Q: Which surface of the target, an archaeal PadR-family transcription regulator domain, does this minibinder cover?

Target: MAKKSSEPLAYTRLVNKITKENLWLYILKLLTTRKMYAYEINKEMKAVFGFSTATVTVYVVLYKLQREGLIQLGETRSVLGRPDRKYYEITEAGTAALHDGITFLEDVVKKLT

Starting binder: SRFKRIESLLRTTADELEAMGYLRLSRLVRSVLSKFSAGPSADAGVRVGMGATARARKRFKGPMAEIVNHMIDDALAE

The predicted pose of the binder on its target:
């Protein structure tokens, strides 16, 4: 990824840590609007938040979120007898975690300003 | 196309796993990828690749293997 020549490396590291290294926040936000298949999540993240990441990384985060009970996996019937398609939806615990994450970030900004 | 999406997914996945240091799993994914490209048609490649995927699942266990298997299943379901 090319970075802007006028930005300090520390700022670039911050952006990466807030976005790519904390995908759970953005994934949960997307899933508050509707259930999604994995390919939709990466596509919507780029469309809504303006960044994307490696497909493996998205699946790693989805795996962790499901194990933590913040999202749940469902299935819809596939076409032509293919395997059922798996979708993700946010749970009540996921909604609460998203709220807590947003509140934390708001407090950080408040203390820094 | 379905075949092109599977091929692209597997290639990207192998590259990403290698970058993350999962070298053995990356090589396994590349081996599976080569089987999807084997044979005279896309349908034959999908059949051979599905067999290789099934064999790979028996050889590797753990969270990353589960994740990669899930990615492959999603691609096959599309």
């Amino acid at each position: 990824m090319a970075k802007k020549s006028s930005e300090p490396l520390a700022y670039t590291r911050l952006v990466n840590k807030i976005t790519k290294e904390n995908l759970w926040l953005y994934i949960l936000k997307l899933l508050t609007t509707r259930k999604m298949y994995a390919y939709e999540i990466n596509k919507e993240m780029k469309a809504v938040f303006g960044f994307s990441t490696a497909t493996v990384t998205v699946y790693v985060v989805l795996y962790k979120l499901q194990r933590e009970g913040l999202i749940q996996l469902g299935e819809t019937r596939s076409v032509l007898g293919r395997p059922d398609r798996k979708y993700y939806e946010i749970t009540e615990a996921g909604t609460a975690a998203l709220h807590d994450g947003i509140t934390f970030l708001e407090d950080v900004v408040k203390k820094l300003t | 196309s379905r075949f092109k999406r599977i091929e692209s997914l597997l290639r990207t996945t192998a590259d990403e796993l290698e970058a993350m240091g999962y070298l053995r799993l990356s090589r396994l994914v590349r081996s599976v990828l080569s089987k999807f490209s084997a044979g005279p048609s896309a349908d034959a490649g999908v059949r051979v690749g599905m067999g290789a995927t099934a064999r790979a699942r028996k050889r590797f266990k753990g969270p990353m293997a589960e994740i990669v298997n899930h990615m492959i299943d999603d691609a096959l379901a599309e």

A: It covers a helical face bearing V56, Y59, V60 and Y63, and the nearby loop carrying R82 and P83, mainly using its own first and fourth helices. All structures and binding effects here are computed, and none has been tested experimentally.

Q: The first mutant carries M64W, D73K and D74Q. What do the old residues touch?

A: M64 rests on target V60, D73 grazes target K86, and D74 hydrogen-bonds to target Y59. The mutant scores far below the parent sequence, the best design so far. It has no reliable placement, so the cause is unclear.

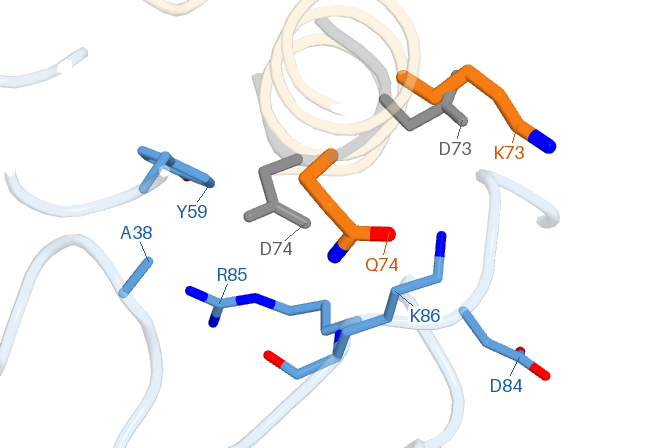
D74Q and D73K overlaid on the earlier pose near target Y59 and K86, with old side chains gray, new ones orange and target residues blue. Each close-up shows one of several predicted models, with close polar atoms joined by dashes; the text counts only contacts that most of the models share.

Q: What about E7Q, S41N and R57K, where none of the originals has steady target contact?

A: They are predicted to be very helpful, and this mutant becomes the parent sequence. The new residues also stay off the target, but binder E16 gains contact with target T55, L17 with target V56, and M50 with target R82. The effect seems indirect and cannot be assigned to one mutation.

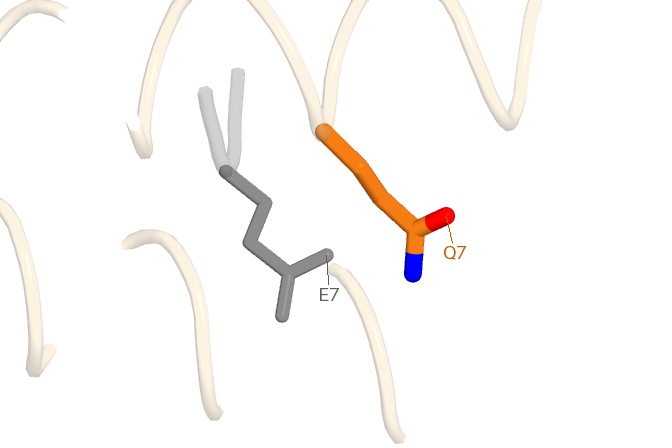
E7Q, with no target residue close enough to draw.

Q: And M71F, L76F and A77L?

A: M71 lies against target T55, V56 and Y59, while L76 and A77 touch target P83. This mutant falls far below the parent sequence in score. F71 loses V56, and both other positions lose P83, perhaps because the bulkier shapes fit poorly.

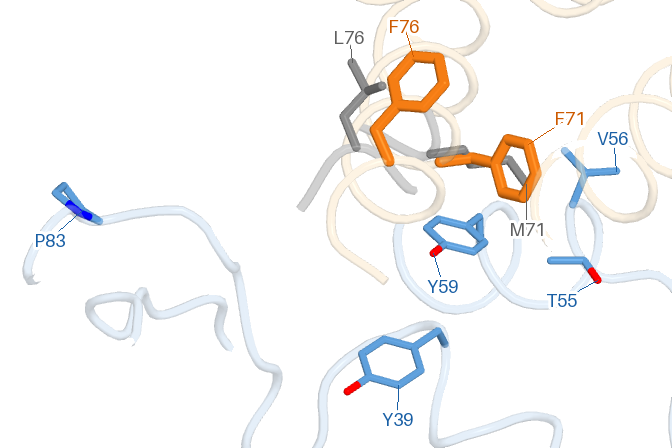
M71F and L76F with target T55, V56, Y59 and P83.

Q: How do E16K, M71Y and A75H fare?

A: E16 hydrogen-bonds to the backbone of target T55 and V56, M71 sits against those residues, and A75 brushes target Y39. The prediction is strongly harmful, with no dependable binding arrangement. Lysine cannot accept hydrogen bonds as glutamate does, which may contribute.

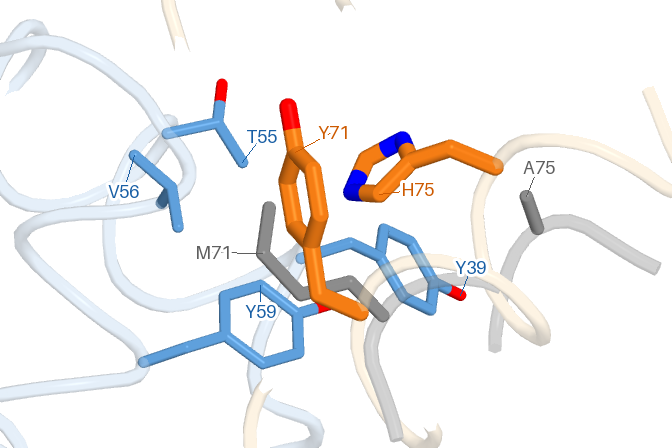
M71Y and A75H near target Y39, T55, V56 and Y59.

Q: Suppose M71Y comes with M50T and A77Q, replacing two residues that touch target P83?

A: That scores far below the parent sequence, and its position on the target is uncertain. The results so far suggest that flexible methionine suits position 71 better than a rigid ring, though no mutant isolates this.

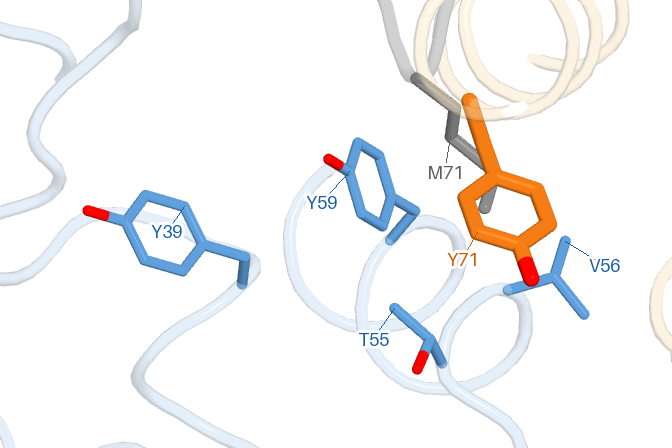
M71Y near target Y39, T55, V56 and Y59.

Q: What happens with E66R, I67V and L76A?

A: E66 hydrogen-bonds to target Y63, I67 nestles among target Y59, V60 and Y63, and L76 meets target P83. The set is predicted to be very harmful. V67 keeps its partners, but R66 and A76 lose theirs, plausibly through a lost hydrogen-bond acceptor and a shorter reach.

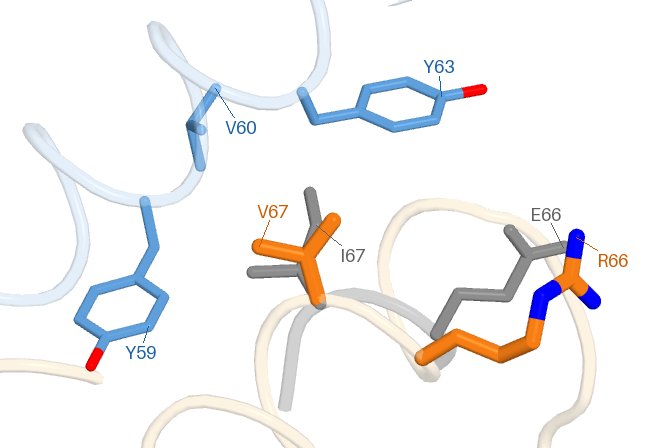
I67V and E66R beside target Y59, V60 and Y63.

Q: And D43E, V46A and A77Y?

A: D43 and V46 skim the loop around target R82, while A77 touches target P83 and bonds through its backbone to target R85. The score lands well below the parent sequence's. Positions 43 and 46 lose contact, and Y77 lies against target D84 and R85 instead, suggesting too little room beside P83.

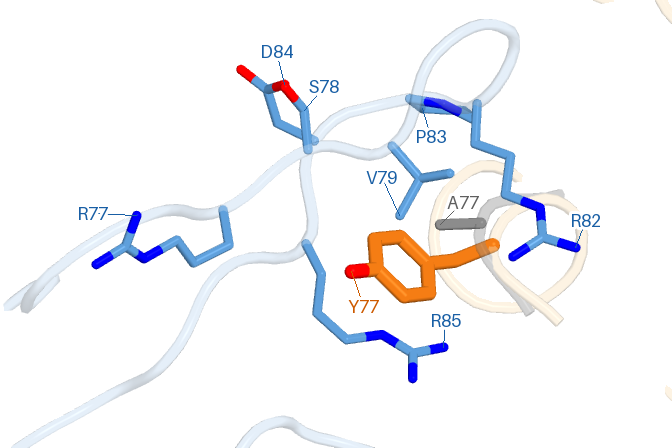
A77Y near target R82, P83, D84 and R85.

Q: I67S, D74T and A75P all change residues that meet the target's tyrosines. What follows?

A: A very harmful effect is predicted, and no trustworthy pose emerges. Serine gives up nonpolar surface, threonine lacks aspartate's charge, and proline disrupts helices, so any could be responsible.

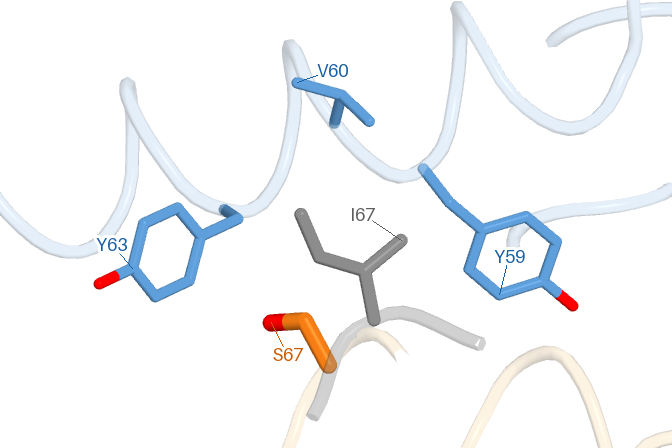
I67S beside target Y59, V60 and Y63.

Q: What of T13M, A75F and E78D?

A: T13 grazes target V56, A75 grazes target Y39, and E78 forms a salt bridge with target R85. The mutant scores below the parent sequence. M13 and F75 make only glancing contact, and D78 loses the bridge, probably because it is shorter.

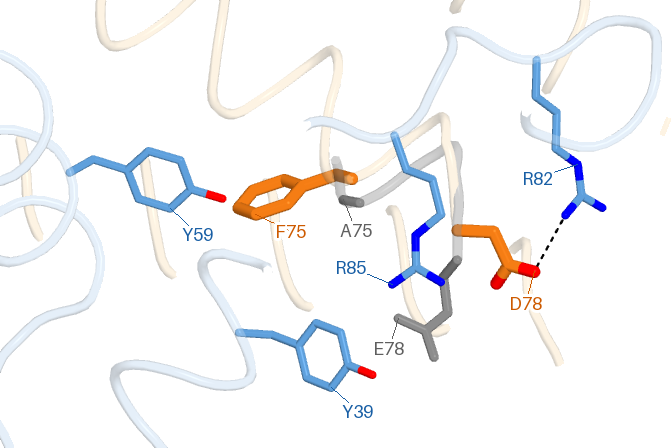
E78D and A75F with target Y39, Y59, R82 and R85.

Q: How about E16A, L17F and L76F?

A: E16 holds the target backbone, L17 touches target V56, and L76 touches target P83. Together the mutations are predicted to be severely harmful. The binder shifts, and although F17 keeps V56, F76 loses contact. Alanine cannot make the side-chain hydrogen bonds that likely anchor the first helix.

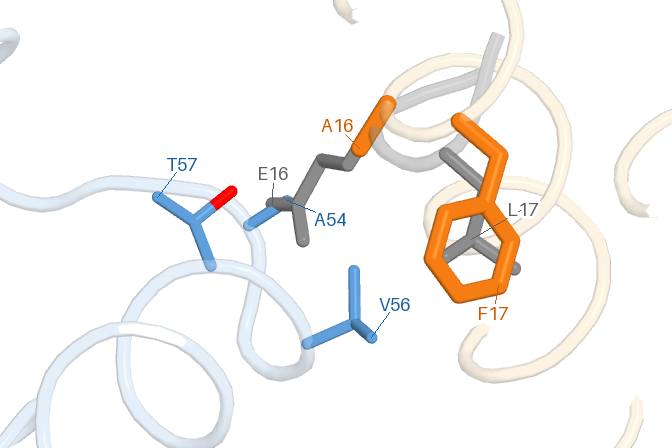
E16A and L17F near target A54, V56 and T57, with the old binder overlaid on the new pose.

Q: What do L9W, M50W and E78W do?

A: They replace contacts with target Y39, the R82 loop and R85, respectively. The result scores far below the parent sequence. Every tryptophan touches the target, with W50 against target G81, R82 and P83, but position 78 loses its salt bridge. Added bulk apparently cannot compensate, though the contacts leave the drop partly unexplained.

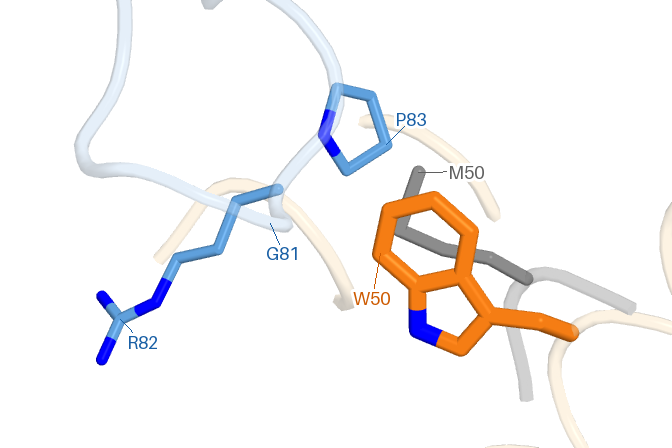
W50 replacing M50 beside target G81, R82 and P83.

Q: And R2H, M50A and D74F?

A: R2 and M50 both lean on target R82, R2 despite its like charge, and D74 bonds to target Y59. The predicted effect is very harmful, leaving the binder's placement unresolved. Phenylalanine cannot keep that hydrogen bond, which is one possible cause.

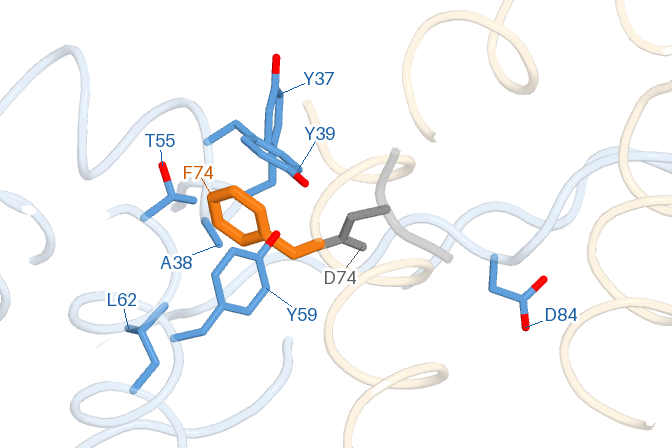
D74F overlaid on the earlier pose near target Y39, T55 and Y59.

Q: E16Y, I67T and E78D alter the backbone bonds, the contact around target V60 and the salt bridge. How does that go?

A: It scores far below the parent sequence. Y16 touches target V56 and V60 without those bonds, T67 retains only target Y59, and D78 loses the bridge. A small polar residue probably covers the nonpolar patch poorly.

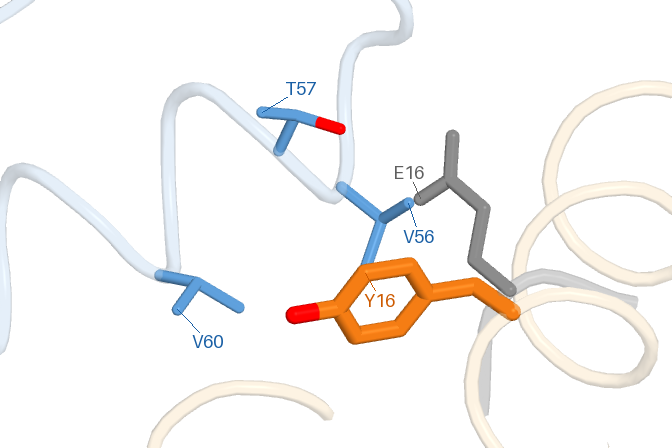
E16Y near target V56, T57 and V60, with the old binder overlaid on the new pose.

Q: What about L9I, E16W and V46Y?

A: L9 touches target Y39, E16 bonds to the target backbone, and V46 brushes the target loop. Predictions rate the combination as highly harmful. I9 and Y46 have no steady contact. W16 hydrogen-bonds to target T57, but that seems a poor substitute for glutamate's bonds.

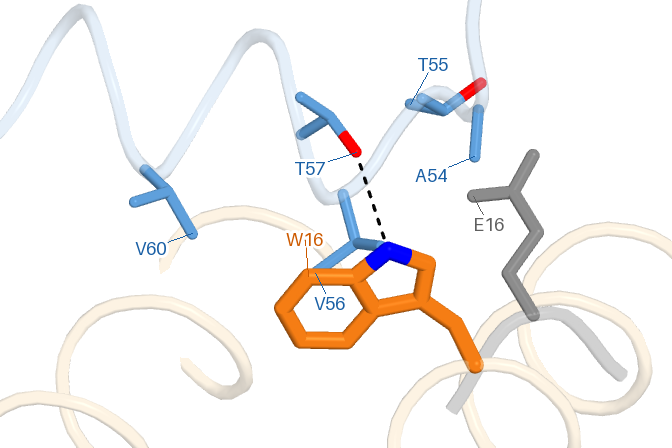
E16W among target A54, T55, V56, T57 and V60.

Q: And E66Y, A77D and E78D, where the originals meet target Y63, P83 and R85?

A: The mutant scores well below the parent sequence. All the new residues lose steady contact, so adding negative charge near the target's arginines appears insufficient without the right geometry.

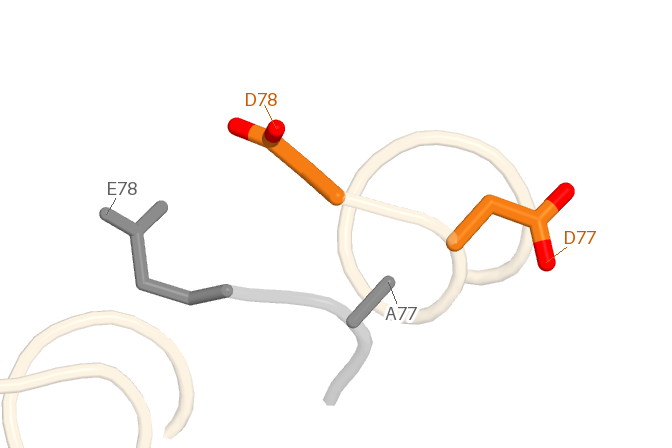
A77D and E78D, with the old binder overlaid on the new pose and no target residue close enough to draw.

Q: How do L9I, M20K and K57R compare?

A: L9 touches target Y39, M20 touches target V56, and K57 has no steady partner. The set is predicted to be harmless, scoring about level, and the parent sequence stays. I9 loses its contact, while K20 keeps V56 and hydrogen-bonds to target T57. Lysine's long carbon chain may stand in for methionine. R57 stays off the target, and undoing R57K in this company leaves the earlier gain intact.

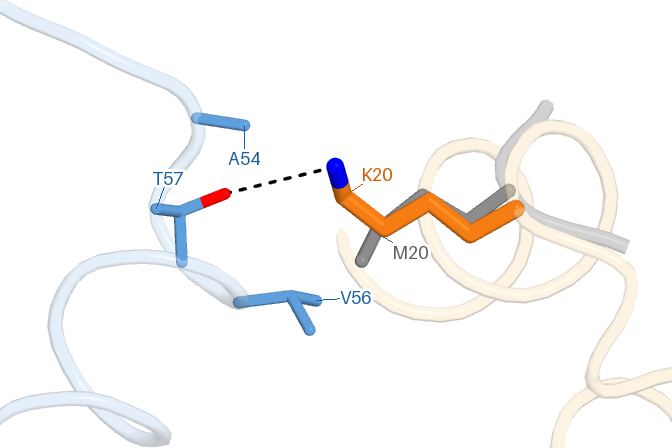
M20K beside target A54, V56 and T57.

Q: What about F3R, A44E and N69F, at positions without steady target contact?

A: This mutant scores above the parent sequence and replaces it. The new residues do not engage the target either, so contacts do not explain the gain.

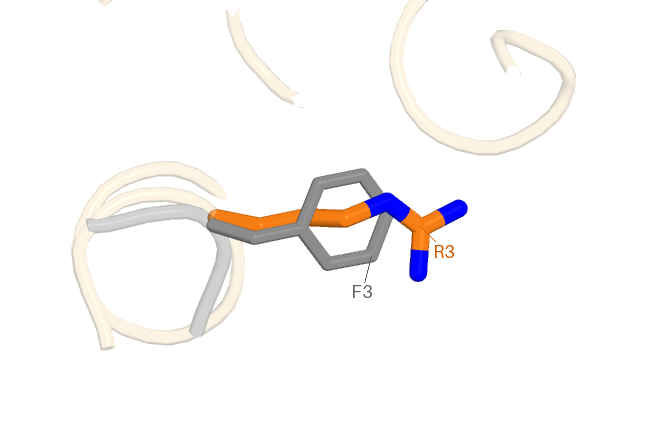
F3R, with no target residue close enough to draw.

Q: And R2K, E16H and L76R?

A: The originals meet target R82, the T55 and V56 backbone, and P83. Changing them is predicted to be very harmful. The binder shifts, K2 and R76 lose contact, and H16 touches target A54 and V56 without the hydrogen bonds, again pointing to a need for glutamate.

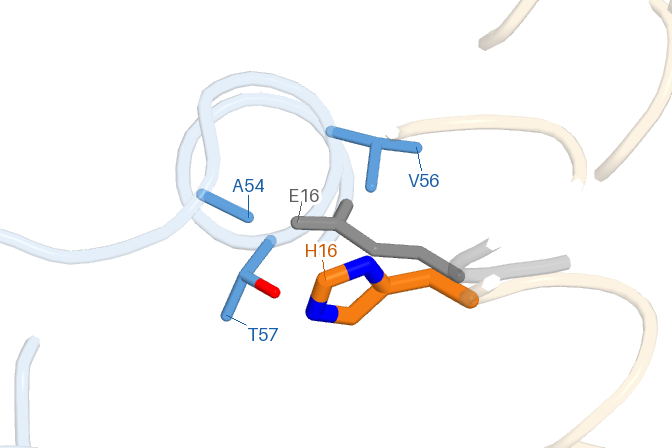
E16H near target A54, V56 and T57, with the old binder overlaid on the new pose.

Q: Which design is best overall?

A: The one carrying E7Q, S41N, R57K, F3R, A44E and N69F. It scores far above the start, with a confidently modeled interface.

Final binder: SRRKRIQSLLRTTADELEAMGYLRLSRLVRSVLSKFSAGPNADEGVRVGMGATARAKKRFKGPMAEIVFHMIDDALAE

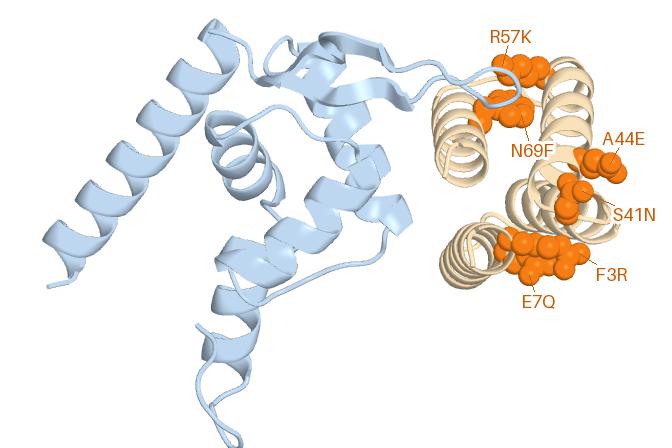
The final complex, with the target pale blue, the binder pale orange and side chains that differ from the start as orange spheres.

Q: What does this target want from a binder?

A: The predictions favor glutamate at binder position 16 for the backbone of target T55 and V56, and nonpolar M64, I67 and M71 across the face from target V56 to Y63. They favor hydrogen-bond acceptors E66 and D74 for target Y63 and Y59. Near the target loop, M50, L76 and a small A77 suit P83, with glutamate preferred at 78.

Position 20 appears to tolerate lysine, and the predicted gains come from positions off the interface. The predictions argue against replacing E16, putting rings at 71, making 67 polar or enlarging 77. Since the mutations always come in groups, each single-position preference remains an inference.